Q: The target is a TED_complement domain-containing protein from Platyhelminthes, possibly just one domain of it.

Target sequence: MGALSNLLYAMGNLEFSDSQRQASLALEYLCRTYPLVDEVVSESMGPVLHEEFIKNPDSHYLQMTPLQADILVSNKVNYTGGGWFTCFHQ

Starting antibody Fv, numbered sequentially along each chain: VH: QVQLQESGPGLVKPSETLSLTCTVSGGSKKVHWWTWIRQPPGKGLEWIGYIMSHGRTEYNPSLKSRVTISVDTSKSQFSLKLSSVTAADTAVYYCATRERLSDDIFDSRWVWGHGTTVTVSS VL: DIQMTQSPSSVSASVGDRVTITCRASQGVDIDLAWYQQKPGKAPKLLIYAADNLESGVPSRFSGSGSGTDFTLTISSLQPEDFATYYCQQGDYPEITFGQGTKVEIK

The two are predicted to dock like this:
């Protein structure tokens, strides 16, 4: 499971809100910085959740529904490459 | 195979709005990032802007105040409007899009139209 | 703003020569670096996508390499139809940018 998939999973994991927040902020940064990542994330979570999360990345997770969480934890994103991820984690 | 064709007037008067349409045909795969690029005579390629599948637009900062890109997916068409043109906007205008090669969106390539010459003159 | 700088701006070469063109990005580029060939009056023709993948129908004398900030297009044995202008392009960042072009011309 790739790094992008792990961030989506963490954002949807309702048990750990601090981890949800960090994943949401990381995902918003990646989406804003890399349009191809933005396309993948939008495709995975759907346009409604994507728009809500992008508008309020530091707070939307607090009002996340169980359905939205399930979409994120069950994502099938398969992206393992990308030097951008290595630079981000450094 | 995906094919793109630009259409619109070849002559536009200064201060008016340049309006172009790109028609996308022939593809069995989804296309995205509906993009406009131009090339002034004897010069390099200049990106104008694009619109993404989810509606996000990005515009060249030097043109941003004058550019609108829109898409009509039901007609497989997208358009460029460039307002308040001057002679500096004389160029060959190309449309381009990304063609997905697999389920991996990062596995895609650019496909270009043939280009259409637009001259801004009185 | 990501700037793409090509070197050289032009090269004079003979048929059969090995030609190397470089493209340097002002910031790291990873996924979406492309190379194009353009002849006068024609649209750019895609040669290489994702830094090193040869586009279908492009002769095997063309190859791409590099990662991060430094990329190379190589023509292993120049042919008469290869005299053209070549551009690199990045699409990793929101603003798509092209190199300024490299003109390959007859010596």
């Amino acid at each position: 499971m790739g790094a992008l998939s792990n961030l989506l999973y963490a954002m949807g994991n309702l048990e750990f809100s601090d981890s949800q927040r960090q994943a949401s902020l990381a995902l918003e940064y990646l989406c804003r910085t890399y349009p191809l990542v933005d396309e993948v994330v939008s495709e995975s979570m759907g346009p409604v959740l994507h728009e809500e999360f992008i508008k309020n990345p530091d707070s939307h997770y607090l009002q996340m529904t169980p359905l939205q969480a399930d979409i994120l934890v069950s994502n099938k994103v398969n992206y393992t490459g990308g030097g951008w991820f290595t630079c981000f984690h450094q | 195979q995906v094919q793109l064709q630009e259409s619109g007037p070849g002559l536009v008067k200064p201060s008016e709005t340049l309006s172009l349409t790109c028609t996308v045909s022939g593809g069995s795969k989804k296309v995205h990032w509906w993009t406009w690029i131009r090339q002034p005579p004897g010069k390099g390629l200049e990106w104008i802007g694009y619109i993404m599948s989810h509606g996000r637009t990005e515009y060249n900062p030097s043109l941003k105040s004058r550019v609108t890109i829109s898409v009509d997916t039901s007609k497989s068409q997208f358009s460029l409007k460039l307002s308040s043109v001057t002679a500096a906007d004389t160029a060959v205008y190309y449309c381009a899009t990304r063609e997905r090669l697999s389920d991996d969106i990062f596995d895609s390539r650019w496909v270009w139209g043939h280009g259409t010459t637009v001259t801004v003159s009185s | 703003d990501i700037q793409m700088t090509q070197s050289p701006s032009s090269v004079s070469a003979s048929v059969g020569d090995r030609v190397t063109i470089t493209c340097r990005a002002s910031q790291g580029v990873d996924i979406d670096l492309a190379w194009y060939q353009q002849k006068p009056g024609k649209a750019p023709k895609l040669l290489i996508y994702a830094a090193d993948n040869l586009e279908s129908g492009v002769p095997s004398r063309f190859s791409g390499s590099g990662s991060g900030t430094d990329f190379t297009l190589t023509i292993s044995s120049l042919q008469p139809e290869d005299f053209a202008t070549y551009y690199c392009q990045q699409g990793d960042y929101p603003e798509i940018t092209f190199g300024q072009g490299t003109k390959v011309e007859i010596k």

A: All structures and binding changes here are computed predictions, unconfirmed by measurement.

Q: In the first round, how would heavy-chain R56D change engagement with the target?

A: It is predicted to weaken engagement greatly. Arg56, in CDR-H2, forms a salt bridge with target Asp38 and hydrogen bonds to the backbone of target Cys31 and Arg32. With aspartate, no reliable binding mode emerges, probably because it cannot donate those bonds and would repel Asp38.

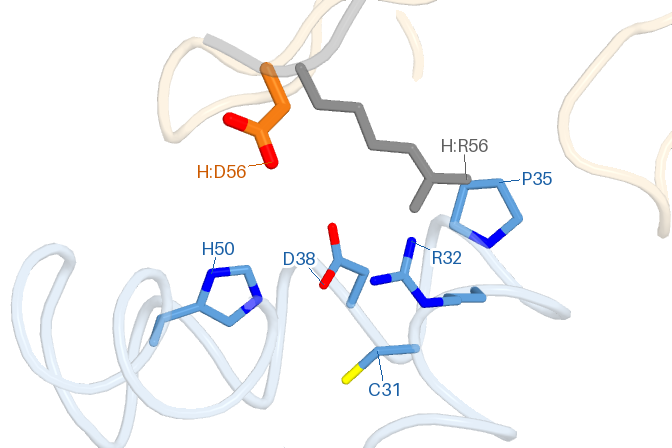
Heavy-chain R56D near target Cys31, Arg32 and Asp38, with the old side chain gray, the new one orange and target residues blue. Throughout, dashed lines are the polar contacts of just the one model drawn; the text goes by what most predictions agree on, which may be fewer bonds.

Q: Imagine the starting design with only heavy-chain S53V. How would its affinity compare?

A: Predicted affinity is much lower. Ser53, also in CDR-H2, hydrogen bonds to target Glu39, and the valine variant has no convincing placement. A branched, nonpolar side chain likely suits this spot beside a carboxylate poorly.

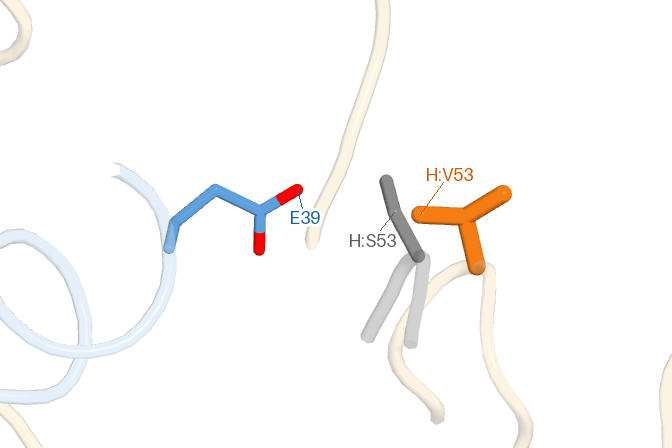
Heavy-chain S53V beside target Glu39.

Q: Would light-chain P94W be preferred over the starting design?

A: No, the starting design is expected to bind far better. Pro94, in CDR-L3, rests against target Pro35, whereas tryptophan leaves the complex poorly defined. Its bulk may not fit, or the loop may need proline's rigidity.

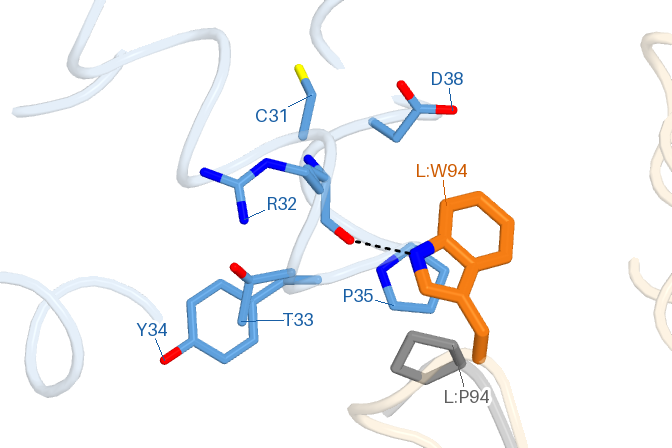
Light-chain P94W near target Thr33, Tyr34 and Pro35.

Q: Is binding gained or reduced with heavy-chain W33L?

A: Sharply reduced, by prediction. Trp33, in CDR-H1, lies against target Pro35 and Leu36. Leucine is hydrophobic too, yet yields no dependable complex, so it may be too short to fill the space.

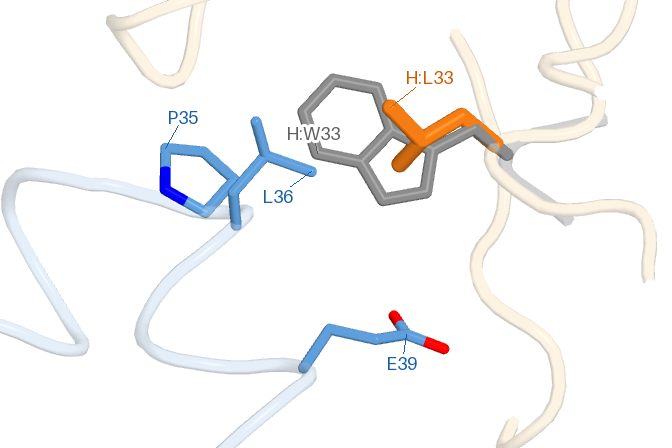
Heavy-chain W33L near target Pro35, Leu36 and Glu39.

Q: How would you classify heavy-chain W33L together with light-chain P94K: enhancing, neutral or detrimental?

A: Strongly detrimental to predicted affinity. Both original residues touch target Pro35, and the variant finds no clear position on the target. Since W33L does that alone, this round says little about the lysine.

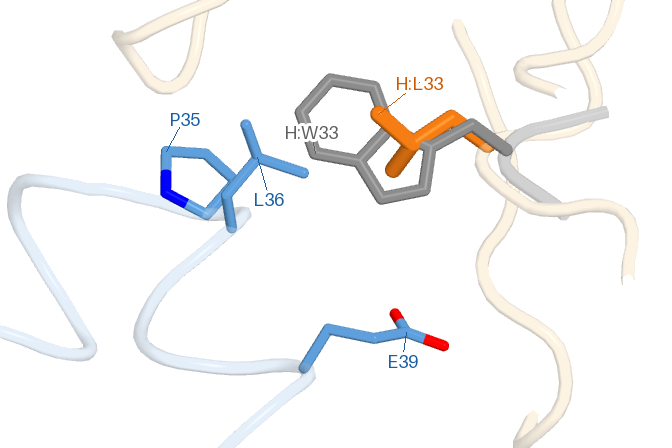
Heavy-chain W33L, from the paired substitution, near target Pro35 and Leu36.

Q: How would heavy-chain Y50T with light-chain P94L change engagement?

A: Modelled engagement is far weaker, with no trustworthy arrangement of the complex. Heavy-chain Tyr50, in CDR-H2, only grazes target Pro35, while light-chain Pro94 sits firmly against it. Losing the proline is a plausible cause, but tyrosine could also support the surrounding loops, and the effects cannot be separated.

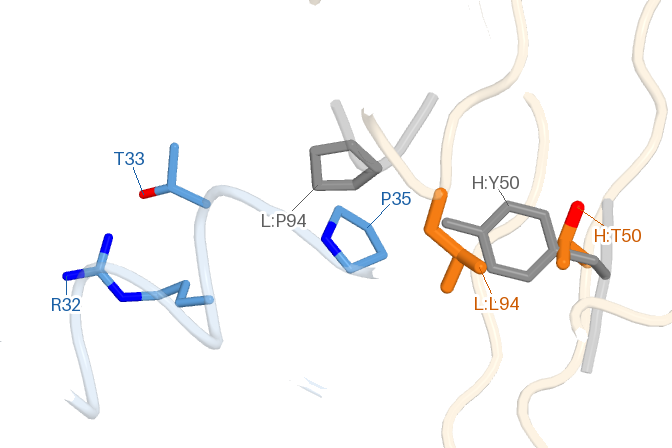
Heavy-chain Y50T and light-chain P94L near target Arg32, Thr33 and Pro35.

Q: Suppose the only difference is heavy-chain F106M. How does affinity compare?

A: It is computed to be comparable, so the starting design stays. Methionine at this CDR-H3 position meets target Leu36 and Tyr79, as phenylalanine does. Heavy-chain His54 also picks up target His50, and light-chain Asp30 picks up target Gly81. A flexible hydrophobic side chain apparently serves this patch as well as a ring.

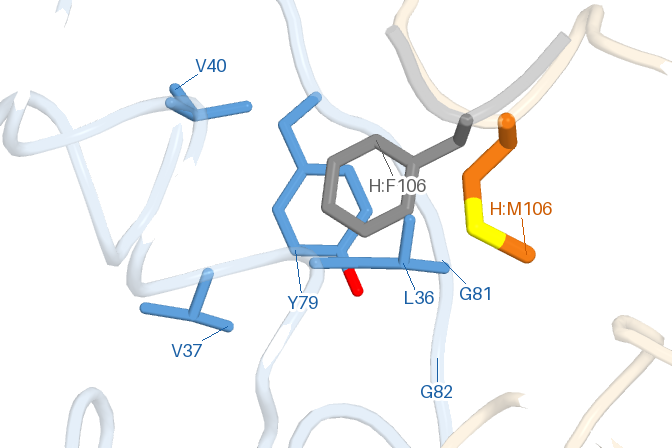
Heavy-chain F106M near target Leu36, Val40 and Tyr79.

Q: Would a variant with heavy-chain W33R and light-chain D30G be preferred?

A: Yes, it is predicted to bind better and becomes the current lead, carrying both substitutions forward. Heavy-chain Arg33 keeps tryptophan's contact with target Pro35 but loses Leu36. In CDR-L1, Asp30 lay against target Gly82 and hydrogen bonded to the Gly83 backbone, whereas Gly30 merely brushes target Cys87.

Elsewhere, heavy-chain Met52 gains target Asp38, the heavy-chain Ser53 backbone bonds to target Glu39, and light-chain Pro94 shifts from target Pro35 to Thr33. Arginine may offer reach that leucine lacks, and both substitutions make the binder more positive against an acidic helix. Neither can be credited separately.

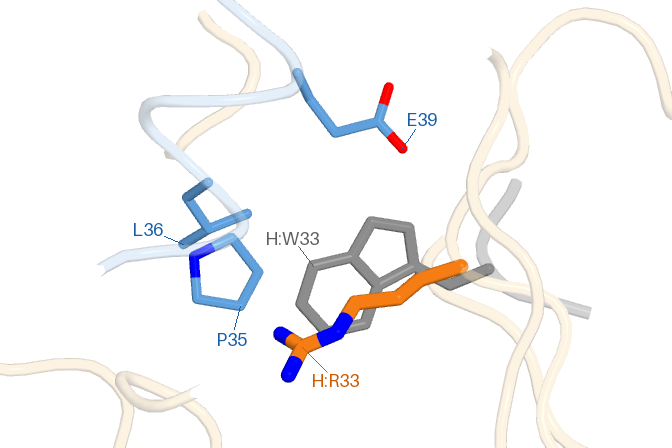
Heavy-chain W33R near target Pro35, Leu36 and Glu39.

Q: Is binding gained or reduced when the current lead takes heavy-chain R56V and F106W?

A: Greatly reduced in the prediction, and no credible bound structure appears. Valine cannot reproduce Arg56's bonds to target Cys31, Arg32 and Asp38. Phe106 now nestles among target Leu36, Val37, Tyr79 and Trp84, where tryptophan might be crowded. The earlier R56D result points toward the lost arginine, without clearing the tryptophan.

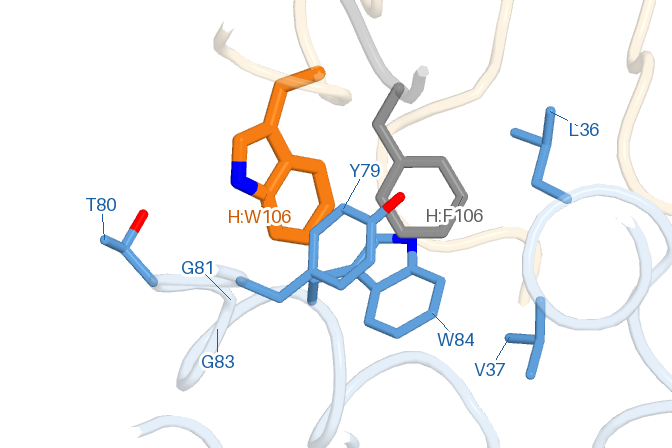
Heavy-chain F106W near target Leu36, Val37, Tyr79 and Trp84.

Q: Is light-chain D92M enhancing, neutral or detrimental?

A: Enhancing for predicted affinity, and it joins the current lead. Asp92, in CDR-L3, only skims target Thr33, Tyr34 and Pro35, while methionine settles against target Tyr34 and Cys87. Light-chain Pro94 regains target Pro35, though heavy-chain Ile105 loses target Glu39. The likely benefit is replacing a charge that is costly to bury with a flexible, nonpolar side chain suited to aromatic and sulfur-containing neighbors.

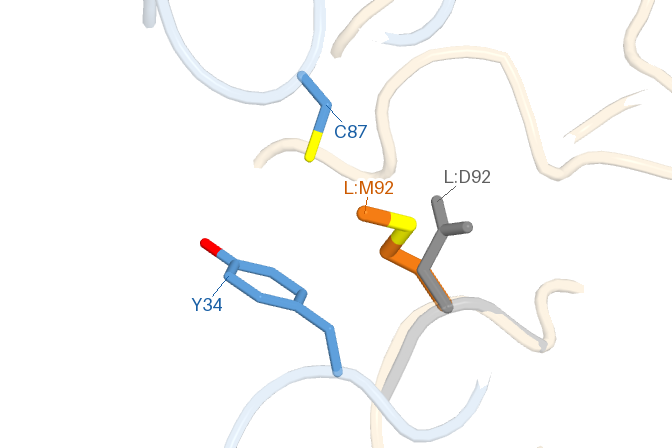
Light-chain D92M beside target Tyr34 and Cys87.

Q: What would light-chain D32Y do to engagement?

A: It is expected to weaken it, so the current lead stands. Asp32, in CDR-L1, hardly reaches target Leu36, while tyrosine presses against Leu36 and Trp84. Heavy-chain Asp104, Ile105 and Phe106 gain target Tyr79, Glu39 and Val40, respectively, but light-chain Pro94 loses target Pro35. These contacts do not readily explain the decline, and added packing alone is evidently no guarantee.

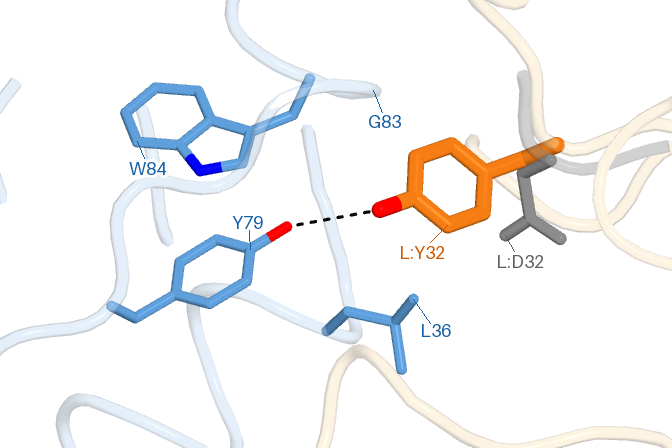
Light-chain D32Y near target Leu36, Tyr79 and Trp84.

Q: Picture the current lead with just light-chain Y93V. How would affinity compare?

A: Predicted affinity is roughly unchanged, and tyrosine stays. Tyr93, in CDR-L3, covers target Thr33 and Tyr34, whereas the smaller valine only grazes Thr33 and Pro35. Meanwhile heavy-chain Asp104 meets target Tyr79 and hydrogen bonds to the target Thr80 backbone, which may offset the loss.

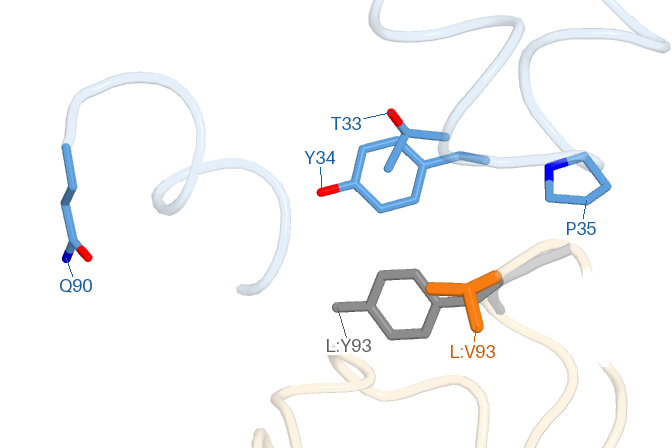
Light-chain Y93V near target Thr33, Tyr34 and Pro35.

Q: Would heavy-chain H54T with R98V be preferred over the current lead?

A: No, the current lead is modelled to bind far better, and the variant cannot be placed reliably. His54, in CDR-H2, hydrogen bonds to target Asp38 and lies against Asp38, Ser42 and His50. Arg98, in CDR-H3, leans on target Leu36. Both replacements are short and branched and may fall short of those partners, but either could be responsible.

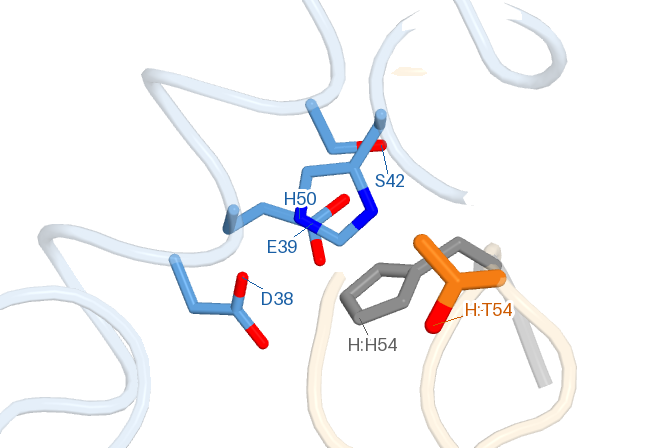
Heavy-chain H54T near target Asp38, Ser42 and His50.

Q: Is binding gained or reduced with heavy-chain R100K?

A: Neither, by prediction, and arginine is retained. Both residues form a salt bridge from CDR-H3 to target Glu43, suggesting that a positive charge on a long side chain is sufficient here.

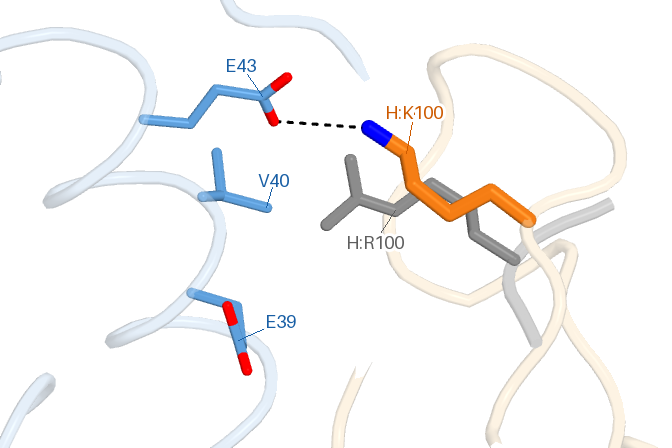
Heavy-chain R100K near target Glu39, Val40 and Glu43.

Q: How would you classify heavy-chain T57I?

A: Neutral for computed affinity, so it is not adopted. Neither threonine nor isoleucine at this CDR-H2 position makes lasting contact with the target, which probably explains the indifference.

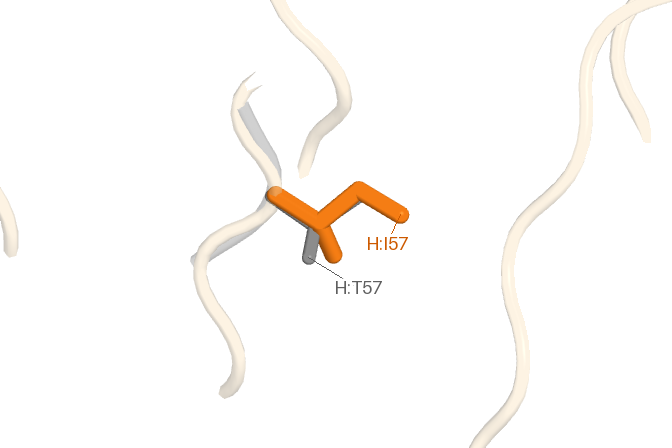
Heavy-chain T57I, with no target residue close enough to be drawn.

Q: How would heavy-chain H54Y and D104S together change engagement?

A: Predicted engagement stays about the same, and neither is kept. Tyr54 preserves histidine's hydrogen bond to target Asp38 and its packing with Asp38 and His50, while trading target Ser42 for Glu51. In CDR-H3, Ser104 hydrogen bonds to target Thr80, where aspartate only brushed Tyr79 and Thr80.

Heavy-chain His32 also bonds to and rests against target Glu43, and heavy-chain Arg33 forms a salt bridge with target Glu39. However, heavy-chain Met52 loses target Pro35, Asp38 and Glu39, so new polar contacts may simply balance lost packing.

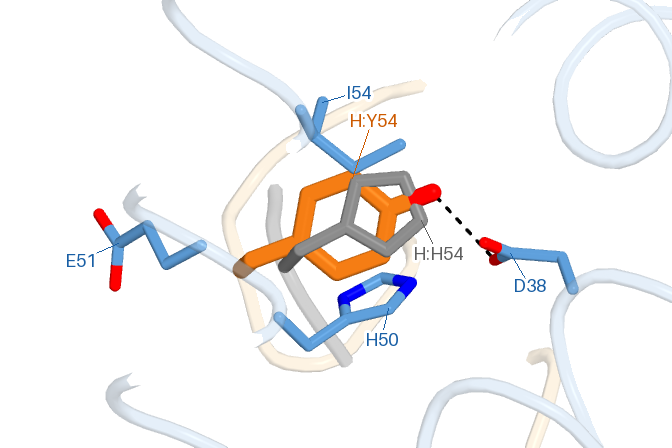
Heavy-chain H54Y near target Asp38, His50 and Glu51.

Q: Imagine the current lead with heavy-chain R56I and D104L. How would its affinity compare?

A: It is expected to be much lower. Ile56 makes no persistent target contact, giving up arginine's salt bridge to target Asp38 and its bonds to the Cys31 and Arg32 backbone. Heavy-chain Met52 loses target Asp38 too. Leu104 only skims target Asn78 and Thr80, remaining as peripheral as aspartate. The missing arginine is the likelier cause, consistent with R56D, though this pair does not isolate it.

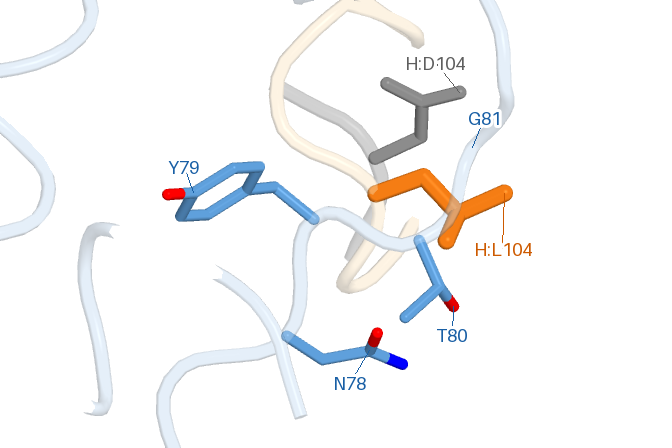
Heavy-chain D104L near target Asn78, Tyr79 and Thr80.

Q: Would light-chain G30N be preferred over the current lead?

A: No, neither is predicted to bind better, so glycine stays. Asparagine hydrogen bonds to the target Gly83 backbone and rests against target Cys87, which glycine scarcely reaches. The extra contact brings no evident benefit, perhaps because such a bond merely replaces one to water.

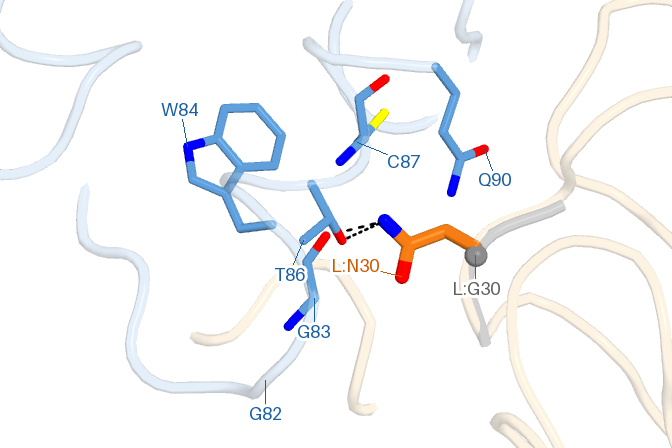
Light-chain G30N near target Gly83 and Cys87.

Q: Which design comes out best overall?

A: The one with heavy-chain W33R and light-chain D30G and D92M. It is predicted to bind far better than the start, although confidence in its modelled interface is only moderate.

Final sequence: VH: QVQLQESGPGLVKPSETLSLTCTVSGGSKKVHRWTWIRQPPGKGLEWIGYIMSHGRTEYNPSLKSRVTISVDTSKSQFSLKLSSVTAADTAVYYCATRERLSDDIFDSRWVWGHGTTVTVSS VL: DIQMTQSPSSVSASVGDRVTITCRASQGVGIDLAWYQQKPGKAPKLLIYAADNLESGVPSRFSGSGSGTDFTLTISSLQPEDFATYYCQQGMYPEITFGQGTKVEIK

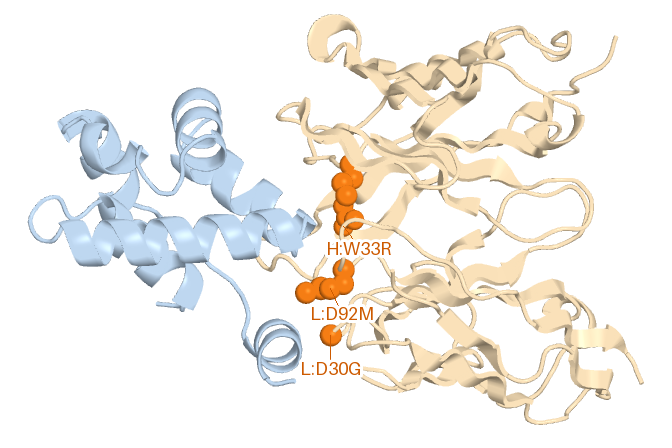
The whole final complex, with the target pale blue, the binder pale orange and side chains that differ from the start as orange spheres.

Q: What does this target want from a binder?

A: The predictions favor hydrogen-bond donors and positive charges facing its acidic helix. Heavy-chain Arg56 pairs with target Asp38 and the nearby backbone, and heavy-chain Ser53 bonds to target Glu39. Heavy-chain position 100 reaches target Glu43 with arginine or lysine. At heavy-chain 54, a ring that bonds to target Asp38 seems suitable: histidine, or tyrosine when accompanied by D104S.

They also favor well-fitted packing around target Tyr34, Pro35 and Leu36. That means methionine at light-chain 92, proline at light-chain 94, phenylalanine or methionine at heavy-chain 106, and a long side chain at heavy-chain 33, where arginine is favored in combination with light-chain Gly30. Heavy-chain Met52, Arg98 and Ile105 contribute contacts but are never varied alone. Heavy-chain 57 and light-chain 30 and 93 tolerate the alternatives tried.

The predictions argue against replacing heavy-chain Arg56 with an acidic or nonpolar residue, and against valine at heavy-chain 53, leucine at heavy-chain 33, tryptophan at light-chain 94 and tyrosine at light-chain 32. They favor preserving the polar bonds to the acidic helix and adding hydrophobic contact selectively, as at target Tyr34 and Cys87.